Swapping side chains in an antibody against a bacterial DNA-binding protein

The surface covered by this antibody Fv was a short loop of a bacterial DNA-binding protein, together with the helices on either side and a helix from later in the chain. Every structure and every verdict on binding below came from a prediction, and none was measured.

Target sequence: MNNLPTQYLTKKQAIEKYPFLSENMLKNLLFKNIGFFRDKVVKKIGRRIILDEVALLLFLSESNKKERMNGTS

Starting antibody: VH: QVQLQESGPGLVKPSETLSLTCAVSGYSISSGPYWGWIRQPPGKGLEWIGSIYLRVVTVYNPSLKSRVTISVDTSKNQFSLKLSSVTAADTAVYYCAGQTRPKQPFNNWGQGTLVTVSS VL: QSVLTQPPSVSAAPGQKVTISCSGSSSDLEFAPFSWYQQLPGTAPKLLIYDNNKRPSGIPDRFSGSKSGTSATLGITGLQTGDEADYYCGTYGINPELVFGGGTKLEIK

Backbone model:
């Protein structure tokens, strides 16, 4: 049984921590809600965007990436 | 000072499992966002094998995915590679690597270890 | 899976400038951050450029990087004989799968 850490990141913290993220990539994911990114990954406290770190990694690592990229409809 | 060092058998027989361990010193493996394995066949380019994020989320090169397992042992401050069903095409220098500074992908590498697959 | 294409080799004299291209064909790379690695003969790769155009501490400013669309370029000015090495670009697509280019051998003549 895996002990997954629970951690929340701001947008800046996520971009700083993970080399596969850029500011523009994250803006695009958030703005267009690609693959329901906001629903799956985003925790919102007031006006702040807070990201669930494990959810972010799992979202990006899913085998059906093409569908996820085009999933906002 | 952060150091990564690969260890394991330098000779593996065809069809067997290649098994390597990377020991991390001067840095807690839990402090890095991810750790990975990269290989380089003699005279050829770099090929990423896979990475493990937060000690539990693995991502593998699709061409190797069916044969690869990467795992972490936090109590030993080590992470490992297993590559099953090897052939001569798996002969390469194997590097472990990781990120120890923000935004700097694979800014730390081991020195590499040659693994030869031969009868 | 994305493919990154680099020229197999480039050459120049000491003191000159070279550029090394890294061409991606997938639109998935439009927002991907590129990195560059230097591999001196007989050594492990070393991170040279990250996030398209940033240098780790200790990398001299004669090394530069840029990105245009899905392609990246490494620039090296003031070439020295110690720069003779293999250079690899690397990037992540829309996921944390790393892809390396084929590598470019820089010869100093």
């Amino acid at each position: 049984m895996n002990n997954l850490p629970t951690q929340y990141l701001t947008k800046k913290q996520a971009i700083e921590k993970y080399p596969f993220l850029s500011e523009n990539m994250l803006k695009n994911l958030l703005f267009k809600n690609i693959g329901f990114f906001r629903d799956k990954v985003v925790k919102k406290i007031g006006r702040r965007i807070i990201l669930d770190e494990v959810a972010l990694l799992l979202f990006l690592s899913e085998s059906n990436k093409k569908e996820r990229m085009n999933g906002t409809s | 000072q952060v150091q990564l060092q690969e260890s394991g058998p330098g000779l593996v027989k065809p069809s067997e499992t290649l098994s390597l361990t990377c020991a991390v010193s001067g840095y807690s493996i839990s402090s890095g966002p991810y750790w990975g394995w990269i290989r380089q066949p003699p005279g050829k380019g770099l090929e990423w094998i896979g990475s493990i994020y937060l000690r539990v989320v693995t991502v593998y090169n699709p061409s190797l995915k069916s044969r690869v397992t990467i795992s972490v042992d936090t109590s030993k401050n080590q992470f490992s590679l297993k590559l099953s069903s090897v052939t001569a095409a798996d002969t390469a220098v194997y590097y472990c690597a990781g990120q120890t500074r923000p935004k700097q992908p694979f800014n730390n590498w081991g020195q590499g270890t040659l693994v030869t697959v031969s009868s | 899976q994305s493919v990154l294409t680099q020229p197999p080799s480039v050459s120049a004299a000491p003191g000159q400038k070279v550029t090394i291209s890294c061409s991606g064909s997938s639109s998935d790379l439009e927002f991907a951050p590129f990195s560059w690695y230097q591999q001196l003969p007989g050594t492990a790769p070393k991170l040279l450029i990250y996030d398209n155009n940033k240098r780790p501490s200790g990398i001299p400013d004669r090394f530069s990087g840029s990105k245009s669309g899905t392609s990246a370029t490494l620039g090296i000015t003031g070439l020295q004989t110690g720069d003779e090495a293999d250079y690899y670009c690397g990037t992540y697509g829309i996921n944390p799968e790393l892809v390396f280019g084929g590598g470019t051998k820089l010869e100093i003549k």

Heavy- and light-chain residues carry the prefixes H: and L:, and target residues carry none. Numbering runs sequentially along each chain rather than following an antibody scheme. Each mutant was built on, and compared with, the best design so far, called the parent.

Mutant 1. L:I94W/L:P96Y changed CDR-L3, where L:Ile94 grazed Leu60 and L:Pro96 lay against Phe20 and Leu60. Per the model, the pair probably impaired recognition of the target, and the parent stayed. The tryptophan reached Met25 and Asn64, while the tyrosine kept proline's partners, added Leu57 and Ser61, and hydrogen-bonded to the Leu57 backbone. Extra contact was no guarantee of a better fit, and two large rings may have crowded the loop.

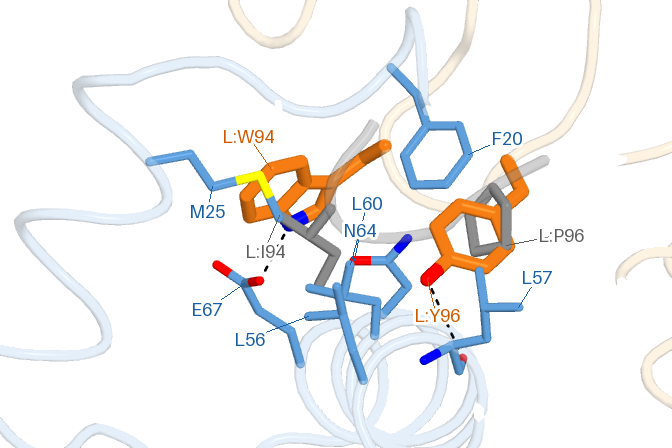
L:P96Y/L:I94W near Phe20, Met25, Leu57, Leu60 and Asn64, with old side chains gray, new ones orange and target residues blue. In every panel, a dashed line is a polar contact in that particular model; the discussion ignores those that don't recur across predictions.

Mutant 2. In H:Y34F/H:L54D, the original H:Tyr34 of CDR-H1 touched Pro19, and H:Leu54 of CDR-H2 touched Glu53 and Leu57. On this prediction, the swaps would make binding weaker, so they were dropped. Phenylalanine still met Pro19, but aspartate lost Leu57 and sat close to Glu53. Repulsion between the two negative charges was a plausible cause.

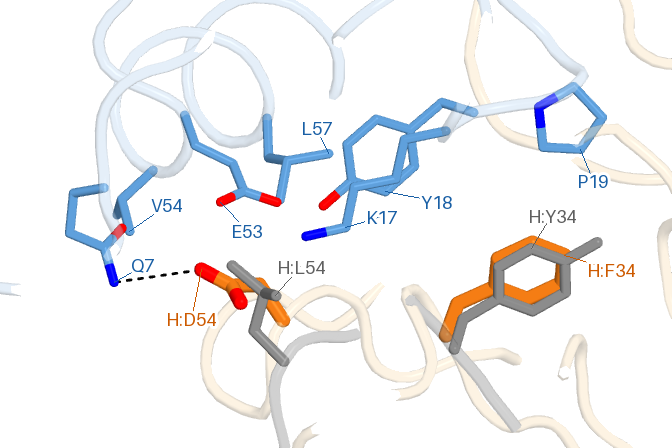
H:L54D/H:Y34F with Pro19, Glu53 and Leu57.

Mutant 3. H:Y53F/H:P105K altered H:Tyr53, which nestled against Tyr18, Phe20 and Leu57, and H:Pro105 of CDR-H3, which rested on Pro19. Compared with the parent, it produced far looser predicted binding and was discarded. The model could not place the antibody reliably, leaving no contacts to interpret. Trading a rigid proline for a flexible, charged lysine was the more drastic change, though either swap could have contributed.

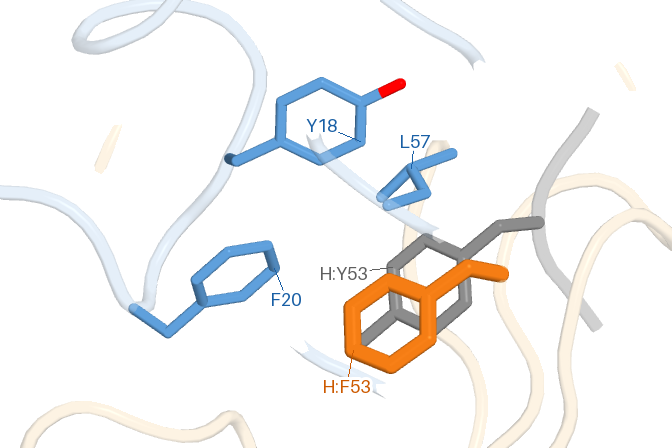
H:Y53F with Tyr18, Phe20 and Leu57.

Mutant 4. H:Y34F/H:V56I again removed the hydroxyl from the ring touching Pro19, and enlarged H:Val56, which contacted Leu4. In this variant, predicted recognition was about equal to the parent's, and the parent remained. Both new residues kept the old partners, as might be expected of conservative swaps. The apparent tolerance of H:Y34F strengthened the suspicion of the aspartate in mutant 2.

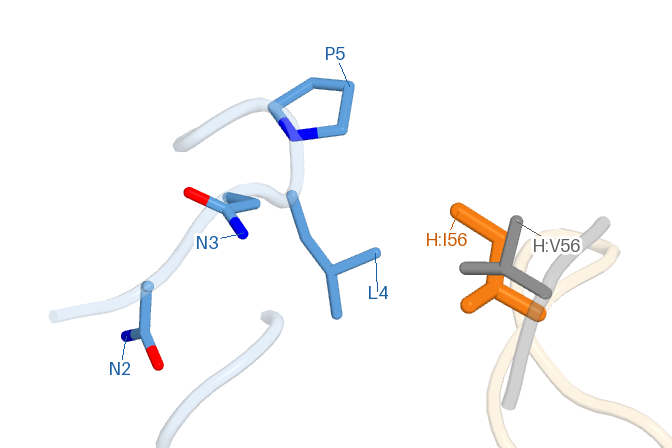
H:V56I with Asn2, Asn3, Leu4 and Pro5.

Mutant 5. H:Y53F/L:I94F revisited the tyrosine beside Tyr18, Phe20 and Leu57 and the isoleucine skimming Leu60. Per the model, recognition was probably left intact, with no change of parent. H:Phe53 preserved the tyrosine's contacts, and L:Phe94 met Arg68. The hydroxyl thus seemed dispensable, pointing toward H:P105K as the trouble in mutant 3 without proving it.

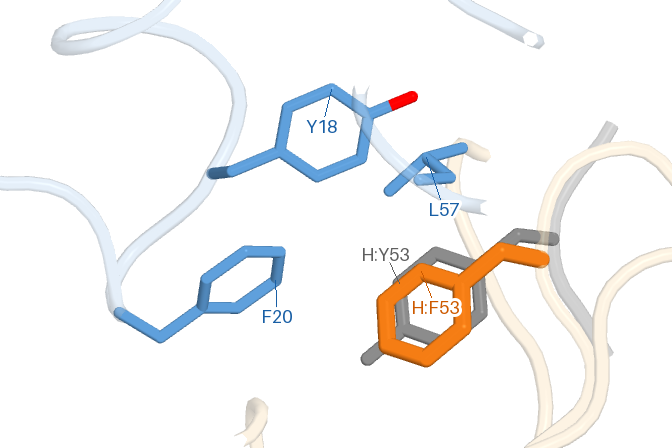
H:Y53F alongside Tyr18, Phe20 and Leu57.

Mutant 6. H:V56A/L:F31S shrank H:Val56, next to Leu4, and L:Phe31 of CDR-L1, which touched Asn24, Met25 and Asn28 and hydrogen-bonded through its backbone to Ser22. On this prediction, binding would be about the same, and the parent was kept. Serine retained only the backbone bond, while alanine met Val54 and Leu57. Elsewhere, H:Leu54 lost Glu53 and Leu57, H:Arg55 picked up Leu4, and L:Ile94 gained Met25. Gains and losses may have balanced.

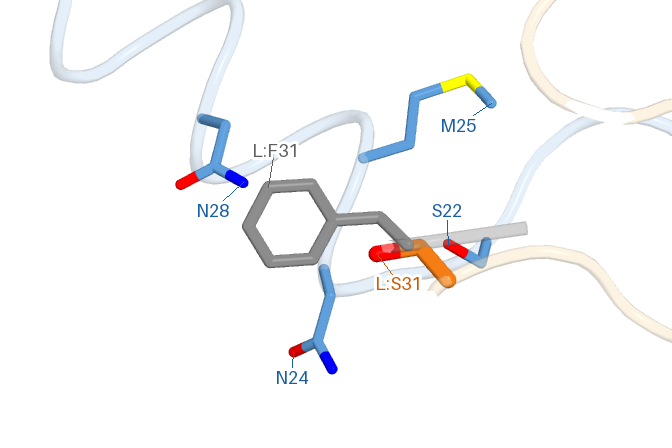
L:F31S with Ser22, Asn24, Met25 and Asn28.

Mutant 7. L:Y92S/L:I94L replaced L:Tyr92, which lay over Pro19 and Phe20, and L:Ile94, at the edge of Leu60. Against the parent, it gave looser predicted binding and was set aside. Serine only brushed Phe20, although leucine found Met25 and L:Pro33 gained Leu21. Those additions perhaps could not make up for a broad ring covering the target's loop.

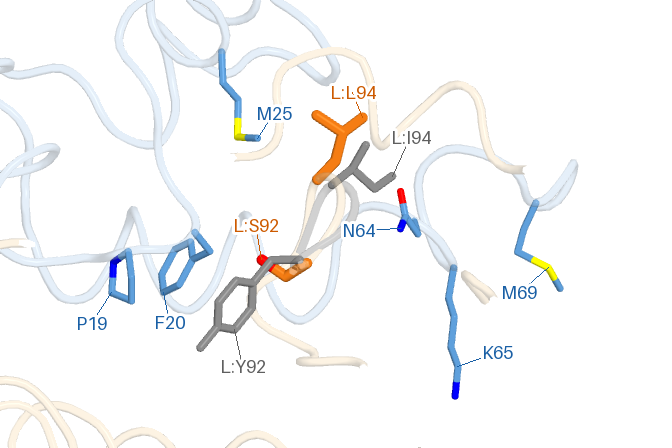
L:I94L/L:Y92S with Pro19, Phe20 and Met25.

Mutant 8. H:R55S/L:Y92N changed H:Arg55, in faint contact with Pro5, and the same tyrosine over Pro19 and Phe20. Predicted recognition was poorer than in the parent, which stayed in place. No dependable arrangement of the complex emerged, so contacts offered no explanation. As in mutant 7, however, a small polar residue had replaced the ring.

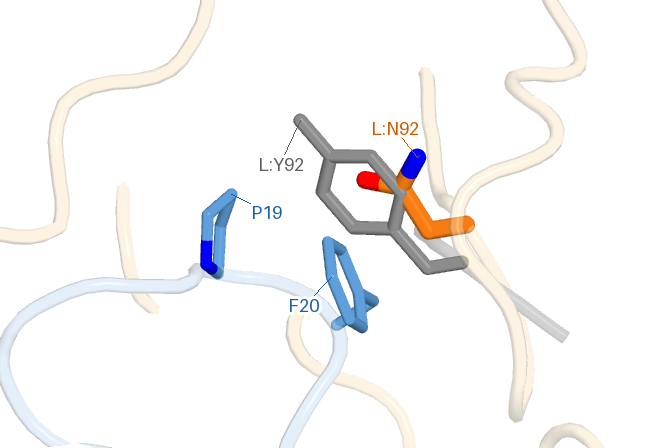
L:Y92N with Pro19 and Phe20.

Mutant 9. L:I94Y/L:E97S involved the isoleucine that grazed Leu60 and a glutamate with no lasting target contact. Per the model, the swaps probably left recognition unchanged, and neither was kept. Tyrosine reached Met25, Arg68 and Met69, with a backbone hydrogen bond to Arg68, while serine stayed clear. Contacts toward the target's C-terminal end apparently added little.

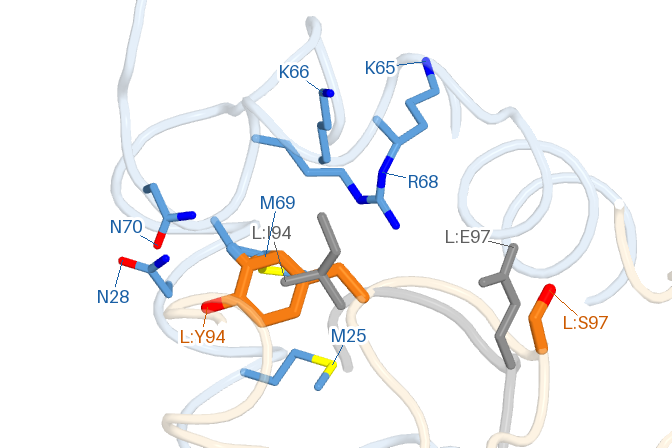
L:I94Y/L:E97S with Met25, Arg68 and Met69.

Mutant 10. H:R55K/L:F31I swapped the arginine brushing Pro5 and the phenylalanine spanning Ser22, Asn24, Met25 and Asn28. On this prediction, binding would be essentially no different, so the parent held. Lysine made no persistent contact, isoleucine kept only Met25, and H:Val56 lost Leu4. Together with mutant 6, this suggested that the ring at L:31 was not essential.

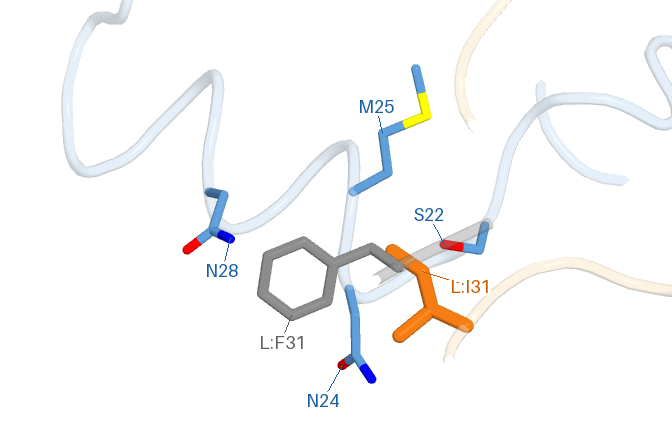
L:F31I with Ser22, Asn24, Met25 and Asn28.

Mutant 11. L:I94L/L:P96I returned to L:Ile94, just within reach of Leu60, and L:Pro96, against Phe20 and Leu60. Compared with the parent, it produced tighter predicted binding and became the new parent. L:Ile96 kept both partners and added Ser61, while L:Leu94 skimmed Lys65 and Arg68. H:Lys103, already beside Ile15 and Glu16, gained hydrogen bonds to the Ile15 and Tyr18 backbones and contact with Pro19. A medium-sized hydrophobic residue may have suited the Phe20 and Leu60 patch better than proline or tyrosine, but the swaps were not tested separately.

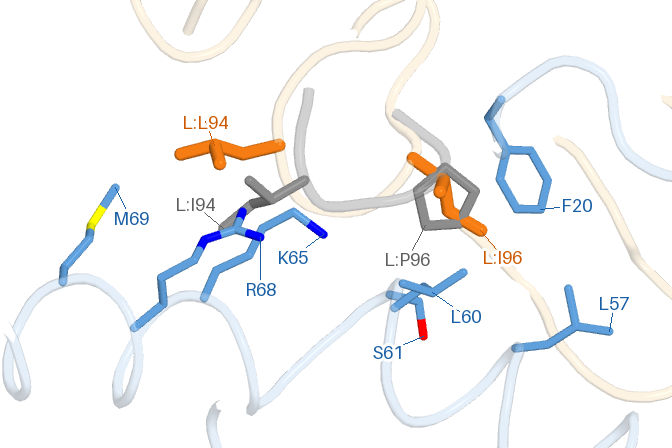
L:P96I/L:I94L with Phe20, Leu60, Ser61, Lys65 and Arg68.

Mutant 12. H:P33I/L:Y92M altered H:Pro33, against Lys17 and Tyr18, and L:Tyr92, over Pro19 and Phe20. In this variant, predicted recognition was far poorer than in the parent, and both swaps were abandoned. Isoleucine kept proline's partners, but methionine held only Phe20. L:Leu94 gained Met25, while H:Lys103 lost Pro19 and its backbone-to-backbone bond with Glu16. The hold on the target's loop seemed to have slackened, and either swap could have been responsible.

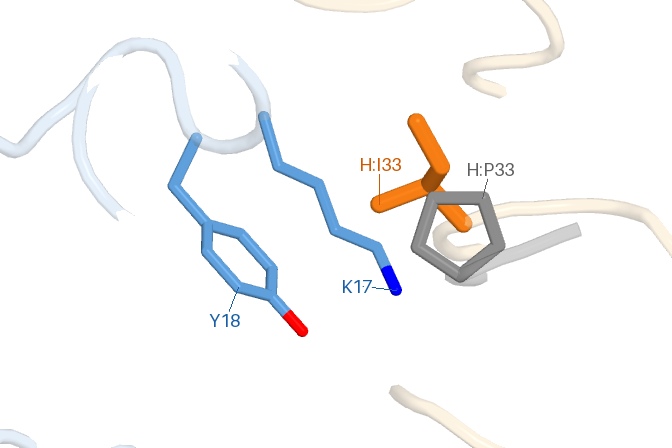
H:P33I with Lys17 and Tyr18.

Mutant 13. H:V57I/L:F31D changed H:Val57, which in this parent touched Leu57 and Leu58, and L:Phe31, which now touched Asn24. Per the model, the pair probably enhanced recognition, and it was carried forward. Isoleucine extended to Val54, aspartate kept Asn24 and made the backbone bond to Ser22, and L:Pro33 also met Ser22. Fuller packing on the hydrophobic helix face, a polar residue beside polar partners, or both could explain the gain.

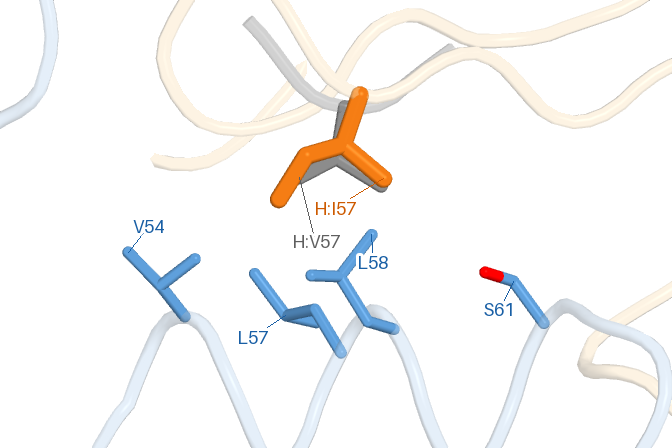
H:V57I with Val54, Leu57, Leu58 and Ser61.

Mutant 14. H:Y34E/L:G93N replaced H:Tyr34, on Pro19, and L:Gly93, which had no regular partner on the target. On this prediction, binding would be stronger, and the mutant became the parent. Neither new residue held a contact, while L:Leu94 lost Lys65 and L:Asn95 lost Ser61. The contacts did not explain the improvement.

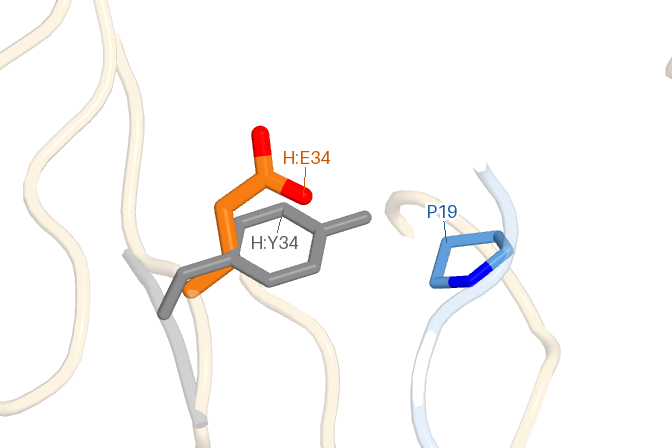
H:Y34E with Pro19.

Mutant 15. H:R101Q/L:L94I changed an arginine without steady contacts and L:Leu94, now in glancing contact with Met25 and Leu60. Relative to the parent, it produced roughly equivalent predicted binding and was not adopted. Glutamine stayed off the target, while isoleucine touched Met69 and bonded through its backbone to Arg68. Leucine and isoleucine seemed interchangeable here, hinting that L:P96I had mattered more in mutant 11.

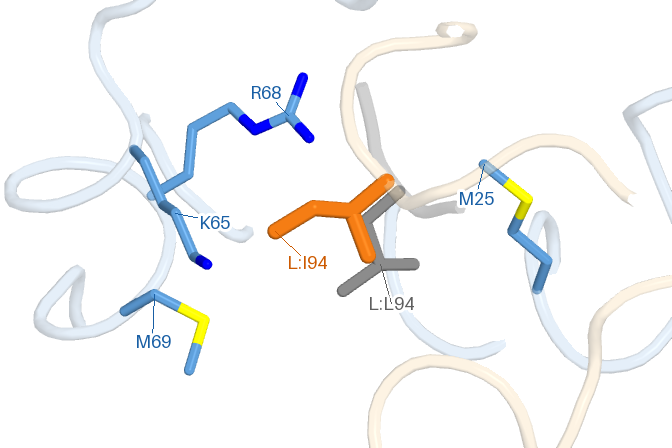
L:L94I with Met25, Lys65, Arg68 and Met69.

The best design overall was mutant 14, carrying H:Y34E/H:V57I/L:F31D/L:G93N/L:I94L/L:P96I. It was predicted to bind far better than the starting antibody, with a confidently modelled interface.

Final antibody: VH: QVQLQESGPGLVKPSETLSLTCAVSGYSISSGPEWGWIRQPPGKGLEWIGSIYLRVITVYNPSLKSRVTISVDTSKNQFSLKLSSVTAADTAVYYCAGQTRPKQPFNNWGQGTLVTVSS VL: QSVLTQPPSVSAAPGQKVTISCSGSSSDLEDAPFSWYQQLPGTAPKLLIYDNNKRPSGIPDRFSGSKSGTSATLGITGLQTGDEADYYCGTYNLNIELVFGGGTKLEIK

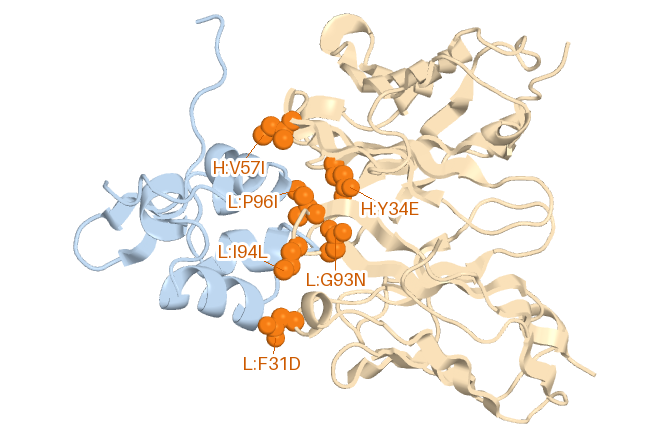
The whole final complex, with the target pale blue, the binder pale orange and side chains that differ from the start as orange spheres.

The predictions favored a close hold on the target from Ile15 to Ser22. That meant prolines at H:33 and H:105, tyrosine at L:92, and an aromatic ring at H:53 bridging Tyr18, Phe20 and Leu57. H:Gln99 and H:Lys103 supplied hydrogen bonds to the target's backbone. Around the hydrophobic patch of Phe20, Val54, Leu57, Leu58 and Leu60, the favored side chains were aliphatic: leucine at H:54 and isoleucine at H:57 and L:96. Aspartate at L:31 suited the polar edge, hydrogen-bonding to Asn28 in the final model, while L:94 tolerated varied hydrophobic residues.

Although every swap was tested with a partner, the predictions argued against a negative charge beside Glu53, large rings at L:94 and L:96 together, and replacing L:Tyr92 or either heavy-chain proline touching the target's loop.